# Mutations in a minibinder against a Phycisphaerae pyrophosphokinase

The target is 2-amino-4-hydroxy-6-hydroxymethyldihydropteridine pyrophosphokinase from Phycisphaerae, possibly a single domain of it: MVTHEPQQARDSQPAIHSAPGHVFVALGSNLGDREAHIYYALAELDRTPGVRVLRCSALHETEPVGGPPGQERYLNAVAELDTQAPPRELLALLLEIERRHGRTRGEPDAPRTLDLDLLLYREEAIARPELTIPHPRMWQRDFVLRPLAELCGEAGLRALRERWAGERGPACTST

The starting binder has 63 residues: RLSFFLDNPNEGQGYKAFQNLVKKYREFKKDPDAIKEPALLEFIKENIDDLEEMEKKLDELEQ

Structure prediction before any mutation:
């Protein structure tokens, strides 16, 4: 008789798999009351049964890539969640929060007022058309990496990069 | 419910968010039509009890 624990402990890195937290969401806004959109998204996450916000980075103001200056500047942050909601249910929650914030505009061509991206879900690797974790573009985005480093530290960010190194590009040495 | 904001273990950012939510709740109580973002107004209406608790805690902290 070897099993009397949940299936969470079946892989080679049980301490990381069993740790609460280590679910990271990126938040971004470049339209309307950007600060309010981010803080209220955090509050909506934290009030959802089975989801808690553990920490959030500072809000970082960044220039849009390739766009003109002015009202297109972003506020960006990263939050860490404590949740047992499966990744697909968490994604559905993020999409619903985005919809509520976009719905306040009501215009068909209006830009999105809030972007929510699931970056990391513990040690899970998911590659589906609607959901890819780790987020495939996070490693090239300073507006994600800088706030993420505030939460996990430079050593923690380095460990994450090493943990997922094979996913960031074609293997030059092996395949 | 709003444990991140009420417990405030994240120095600076959690407290700033806490102050912002209470400030908006005070504005709502004075004039609900002053809250122009519909997502914020909906959140306030759904969370009045928690927001009153947060306001009371902030008043105690400020003295």
């Amino acid at each position: 008789m070897v099993t009397h624990e949940p299936q969470q402990a079946r892989d080679s890195q049980p301490a990381i798999h069993s740790a609460p937290g280590h679910v990271f969401v990126a938040l971004g806004s470049n339209l309307g009351d950007r600060e309010a959109h981010i803080y209220y998204a955090l509050a909506e996450l934290d009030r959802t049964p089975g989801v808690r916000v553990l920490r959030c980075s500072a809000l970082h103001e960044t220039e849009p890539v390739g766009g003109p200056p002015g009202q297109e500047r972003y506020l960006n942050a990263v939050a860490e969640l404590d949740t047992q909601a499966p990744p697909r249910e968490l994604l559905a929650l993020l999409l619903e929060i985005e919809r509520r914030h976009g719905r306040t505009r009501g215009e068909p061509d209006a830009p999105r007022t809030l972007d929510l991206d699931l970056l990391l879900y513990r040690e899970e690797a998911i590659a589906r058309p609607e959901l890819t974790i780790p987020h495939p573009r996070m490693w090239q985005r300073d507006f994600v990496l800088r706030p993420l480093a505030e939460l996990c530290g430079e050593a923690g960010l380095r460990a994450l990069r090493e943990r997922w190194a094979g996913e960031r590009g074609p293997a030059c040495t092996s395949t | 419910r709003l444990s991140f904001f009420l417990d405030n273990p994240n120095e600076g950012q959690g407290y700033k968010a806490f102050q912002n939510l209470v400030k908006k709740y005070r504005e709502f109580k004075k004039d609900p039509d002053a809250i122009k973002e519909p997502a914020l107004l909906e959140f306030i209406k759904e969370n009045i009890d928690d927001l009153e608790e947060m306001e009371k805690k902030l008043d105690e902290l400020e003295q």

The site centres on a target helix bearing aromatic Tyr39 and Tyr40, small Ala43, and charged Asp46 and Arg47, beside a strand and loop spanning Val53 to Leu59. The binder covers it with two helices and an N-terminal loop. All structures and binding outcomes are computational estimates, and none has been measured.

Mutations always refer to the binder. Each variant is compared with the working design, the best sequence up to that point.

## p.Asn10Phe + p.Glu37Asn + p.Ala39Ile

This variant ranks worse. Originally, binder Glu37 hydrogen-bonds to the backbone of target Asp33, binder Ala39 rests against target His101, and position 10 makes no lasting contact. The variant cannot be placed reliably, so its contacts offer no explanation.

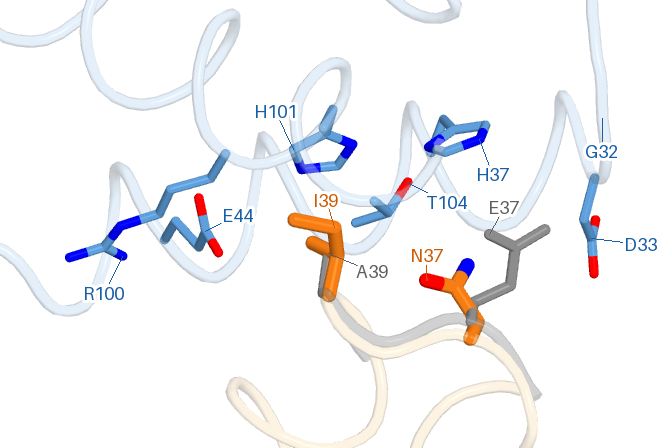
Mutations p.Glu37Asn + p.Ala39Ile are overlaid on the earlier pose, with old side chains gray, new ones orange, and target residues including Asp33 and His101 blue. These views use one predicted model apiece and draw its polar contacts as dashes; the discussion ignores those that don't recur across predictions.

## p.Gln13Asp + p.Ala17Met + p.Leu40Ala

The combination ranks worse. Binder Asp13 loses glutamine's hydrogen bond to target Tyr39 and its packing against Cys56 and Ser57. Binder Met17 adds target Leu42, and the smaller Ala40 still meets target Tyr40. Shortening two side chains may cost more than methionine supplies.

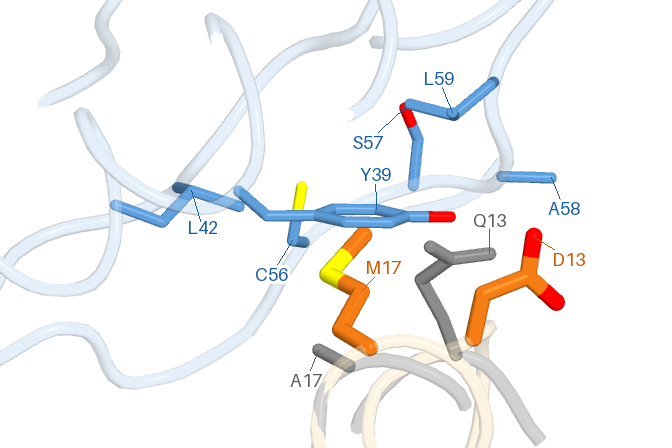
Mutations p.Gln13Asp + p.Ala17Met appear with target Tyr39, Leu42 and Ala58.

## p.Gln13Tyr

The ranking is essentially unchanged. Tyrosine keeps contact with target Ser57 and Ala58 but gives up Cys56 and the hydrogen bond to Tyr39, suggesting that this bond is dispensable.

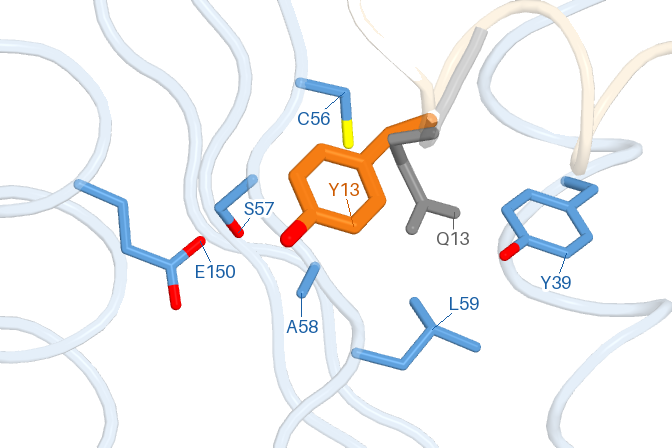
Target Tyr39, Ser57 and Ala58 are drawn around p.Gln13Tyr.

## p.Arg1Gly + p.Lys24Ile + p.Leu40Met

Together these rank worse. Glycine removes a positive charge near target Arg47, isoleucine only grazes the target, and methionine reaches target Ala36 as well as Tyr40. These apparently harmless changes leave the decline unexplained.

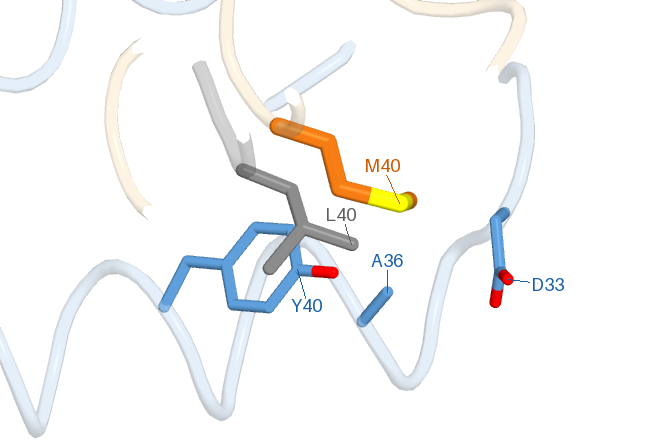
Mutation p.Leu40Met is shown with target Ala36 and Tyr40.

## p.Leu2Val + p.Ser3Glu + p.Gln13Glu

This variant ranks about the same. Binder Val2 loses target Ala43, while Glu3 exchanges a backbone hydrogen bond to target Asp46 for a salt bridge with Arg52. Binder Glu13, similar in shape to glutamine, preserves the bond to target Tyr39. Gains and losses may cancel.

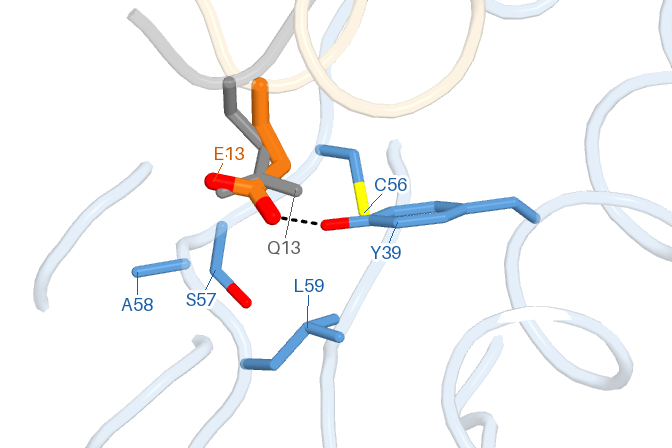
Mutation p.Gln13Glu appears beside target Tyr39, Ser57 and Ala58.

## p.Ala17Pro + p.Lys24Val + p.Ala39Glu

The result ranks far worse, and no dependable pose emerges. Binder Ala17 lies in the first helix against target Tyr39, where proline, lacking an amide hydrogen, could disrupt the backbone. The other mutations, including a new charge near target His101, may also contribute.

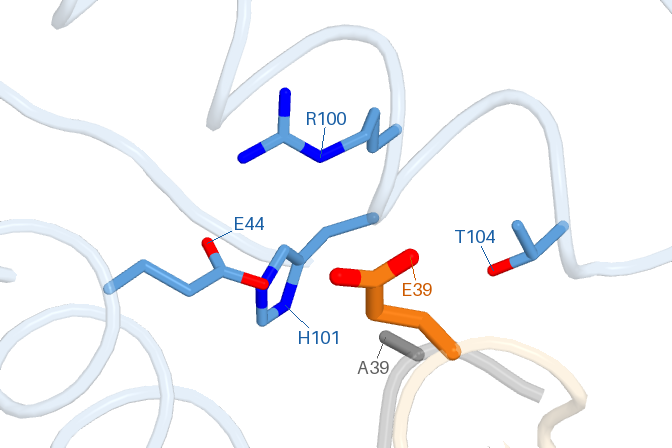
Target Glu44, Arg100 and His101 accompany p.Ala39Glu.

## p.Gln13Arg + p.Glu37Asp + p.Leu40Glu

This set ranks worse. Binder Arg13 gains a salt bridge with target Glu150, and Asp37 hydrogen-bonds to target His37. However, binder Glu40 puts a carboxylate against target Tyr40 and near acidic Asp33, plausibly a poor substitute for hydrophobic leucine.

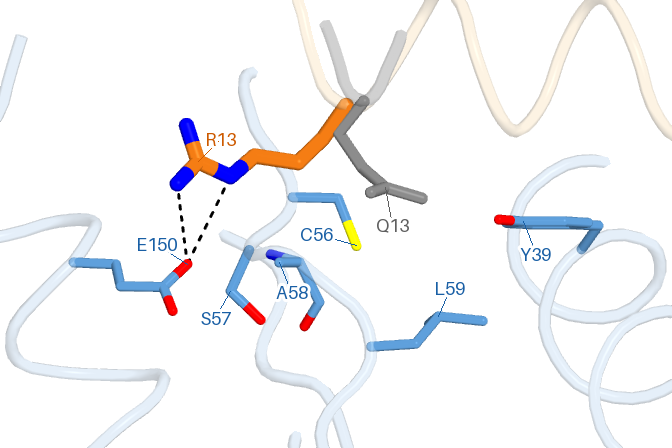
Mutation p.Gln13Arg is drawn with target Ser57, Ala58 and Glu150.

## p.Ser3Asp

Alone, this mutation leaves the ranking about level. A salt bridge with target Arg52 replaces the backbone hydrogen bond to Asp46, and binder Phe5 loses target Leu42, apparently an even trade.

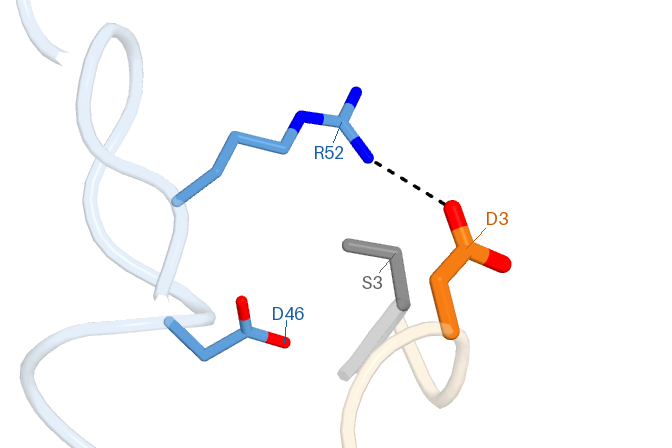
Target Asp46 and Arg52 are shown with p.Ser3Asp.

## p.Phe5Gln + p.Glu37Arg + p.Glu46Leu

These mutations rank far worse. They remove the binder ring that covers target Leu42 and Ala43, the glutamate bonded to target Asp33, and the charge paired with target Arg47. Any of these losses could matter, but the new pose is too uncertain to interpret.

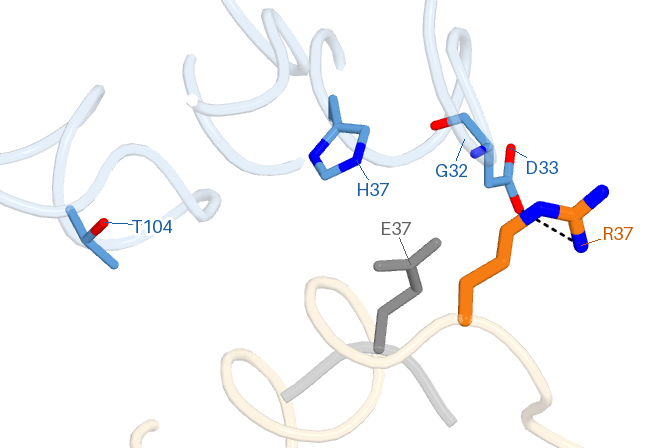
Mutation p.Glu37Arg appears with target Asp33 and His37.

## p.Ala17Glu + p.Glu37Gln + p.Phe43Leu

This variant also ranks far worse and lacks a trustworthy pose. Possible causes include introducing charge against target Tyr39 and removing binder Phe43, whose ring spans target Ala43, Glu44 and Arg47.

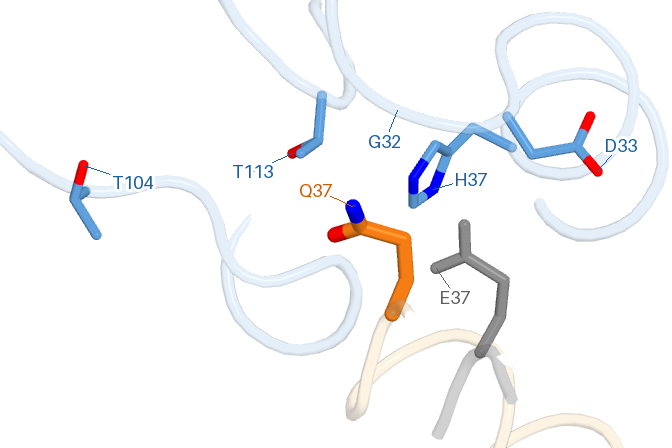
Target Asp33, His37 and Thr104 are drawn around p.Glu37Gln.

## p.Ser3Arg + p.Asn10Asp + p.Glu37Asp

The ranking holds steady. Binder Arg3 retains the backbone bond to target Asp46 despite approaching positive Arg52, and position 10 stays unengaged. Binder residue 37 switches its hydrogen bond from target Asp33 to His37. A new salt bridge between binder Glu46 and target Arg100 may offset the repulsion.

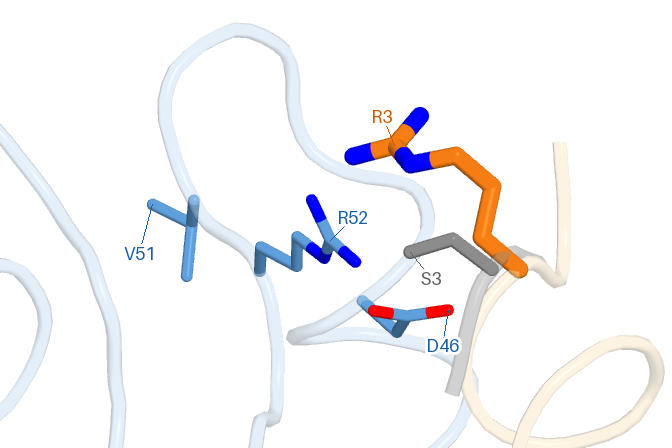
Mutation p.Ser3Arg is shown beside target Asp46 and Arg52.

## p.Arg1Leu + p.Gln13Leu + p.Glu37Leu

The three leucines rank worse. The first only brushes target Asp46, while the others replace hydrogen bonds with packing, around target Tyr39 and His37 respectively. Elsewhere, binder Ala39 gains target Tyr40, but binder Leu21 loses it and Phe5 leaves target Leu42, suggesting a less favorable fit.

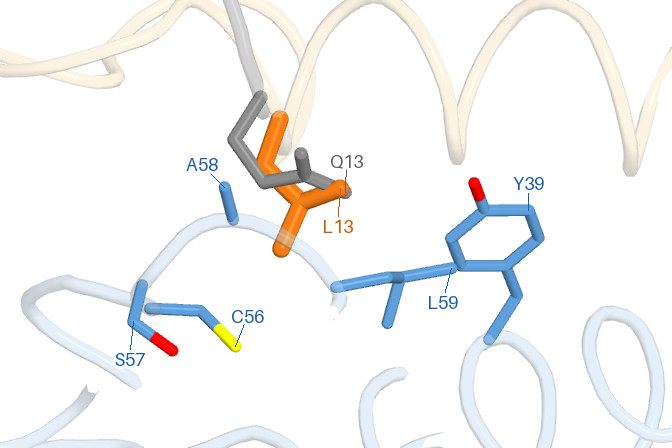
Target Tyr39, Cys56 and Leu59 accompany p.Gln13Leu.

## p.Asn10Gly + p.Asn20Val + p.Asp59Glu

This variant ranks better and becomes the working design. Where binder Asn20 meets only target Tyr39, valine also reaches Glu35 and Ala36. Binder positions 10 and 59 remain outside the interface, so broader nonpolar packing is a plausible explanation, although valine is not tested alone.

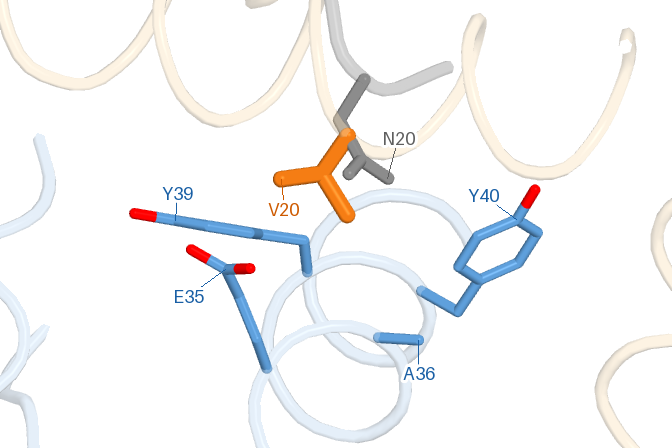
Mutation p.Asn20Val appears with target Glu35, Ala36 and Tyr39.

## p.Leu21Ile

This single mutation ranks far better and is carried forward. Isoleucine keeps leucine's packing against target Tyr39 and Tyr40 and its backbone hydrogen bond to Tyr40, but leaves Ala43. Binder Lys16 gains a salt bridge with target Glu35, while binder Gln13 loses its bond to target Tyr39. Branching closer to the backbone may seat the helix better, though the contacts hardly explain so large a gain.

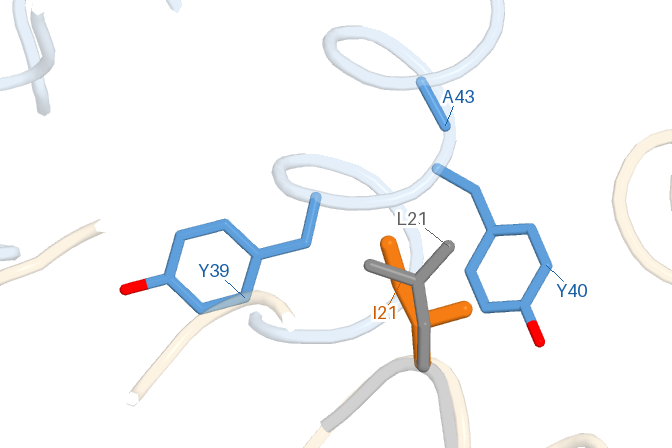
Target Tyr39, Tyr40 and Ala43 are drawn around p.Leu21Ile.

## p.Ser3Asp + p.Phe18Leu + p.Asp33Glu

The combination ranks better, and all three mutations join the working design. Binder Asp3 keeps the backbone bond to target Asp46 but drops serine's bond to Arg52. Binder Leu2 gains packing and a backbone-to-backbone bond with target Asp46, while Phe4 loses target Leu54. Binder positions 18 and 33 make no persistent contact. Since p.Ser3Asp alone is neutral in the starting sequence, the benefit may be indirect or depend on context.

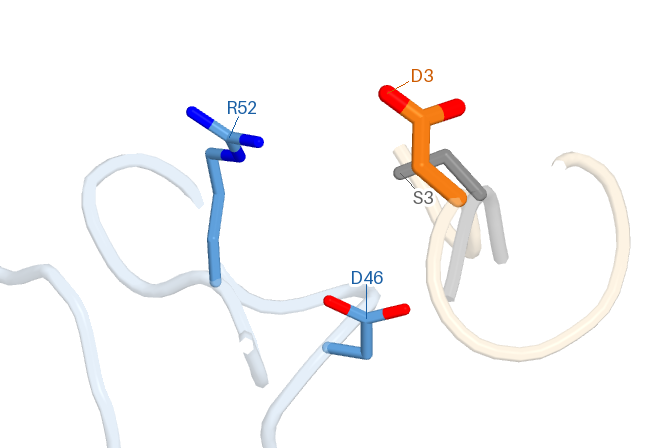
Mutation p.Ser3Asp appears beside target Asp46 and Arg52.

## p.Arg1Leu + p.Ala17Glu + p.Glu37Asp

Against the updated working design, this variant ranks far worse. Leucine relieves charge repulsion with target Arg47 and aspartate bonds to target His37, but binder Leu2 loses packing and a hydrogen bond with target Asp46. Binder Glu17 lies against target Tyr39, where a larger, charged side chain is a likely liability.

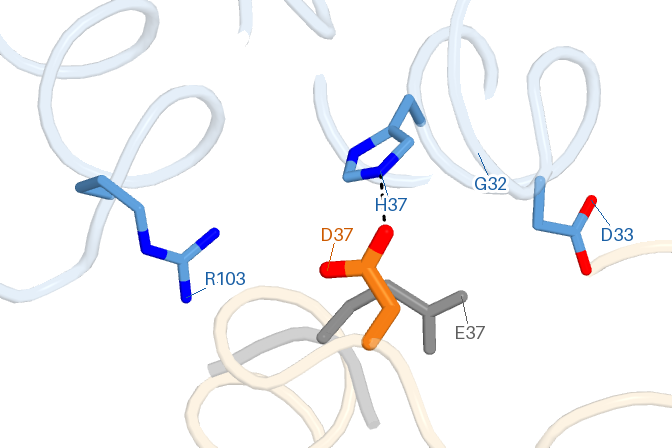
Target Asp33, His37 and Arg103 are shown with p.Glu37Asp.

## p.Leu2Ile + p.Ile21Phe + p.Glu37Asp

This set ranks far worse. Binder Ile2 retains target Ala43 but loses Asp46 and Arg47, while binder Asp37 again bonds to target His37. Binder Phe21 touches both target tyrosines and Ala43, as leucine did. The loosened loop, the bulkier ring or both could be responsible.

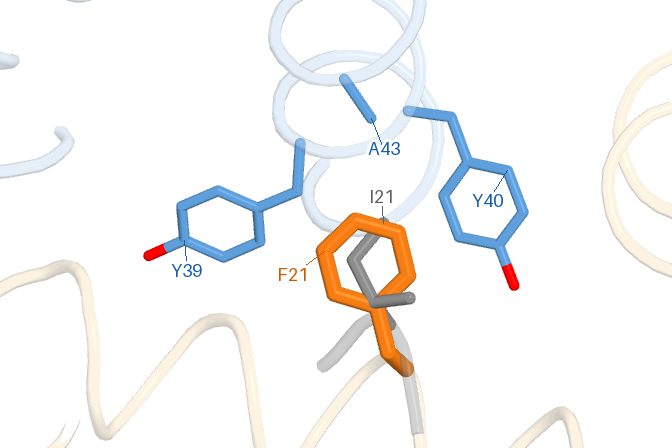
Mutation p.Ile21Phe is drawn with target Tyr39, Tyr40 and Ala43.

## The accumulated mutations

The best design carries p.Ser3Asp + p.Asn10Gly + p.Phe18Leu + p.Asn20Val + p.Leu21Ile + p.Asp33Glu + p.Asp59Glu. It ranks far better than the start, with a confidently predicted interface.

Its sequence is: RLDFFLDNPGEGQGYKALQVIVKKYREFKKDPEAIKEPALLEFIKENIDDLEEMEKKLEELEQ

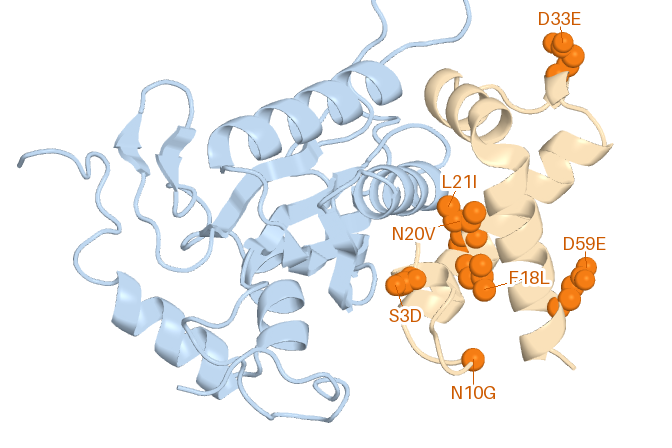
The whole complex shows the target in pale blue and the binder in pale orange, with mutated side chains as orange spheres.

The predictions favor compact nonpolar side chains around target Tyr39 and Tyr40: binder Ala17, Val20 and especially Ile21, the only improvement isolated by a single mutation. Binder Leu40 and Phe43 extend this hydrophobic cover from the second helix. In the N-terminal loop, Leu2, Phe4 and Phe5 supply packing, while the backbone hydrogen-bonds to target Asp46. Around these contacts, binder Lys16, Lys24 and Glu42 pair with target Glu35, Asp33 and Arg103, respectively.

Binder positions 3 and 13 accept several side chains, and an added salt bridge does not guarantee a better ranking. The predictions disfavor proline, bulk or charge at binder position 17, an aromatic ring at 21, and replacement of Phe5, Leu40 or Phe43, although each of these cautions rests on variants with several mutations.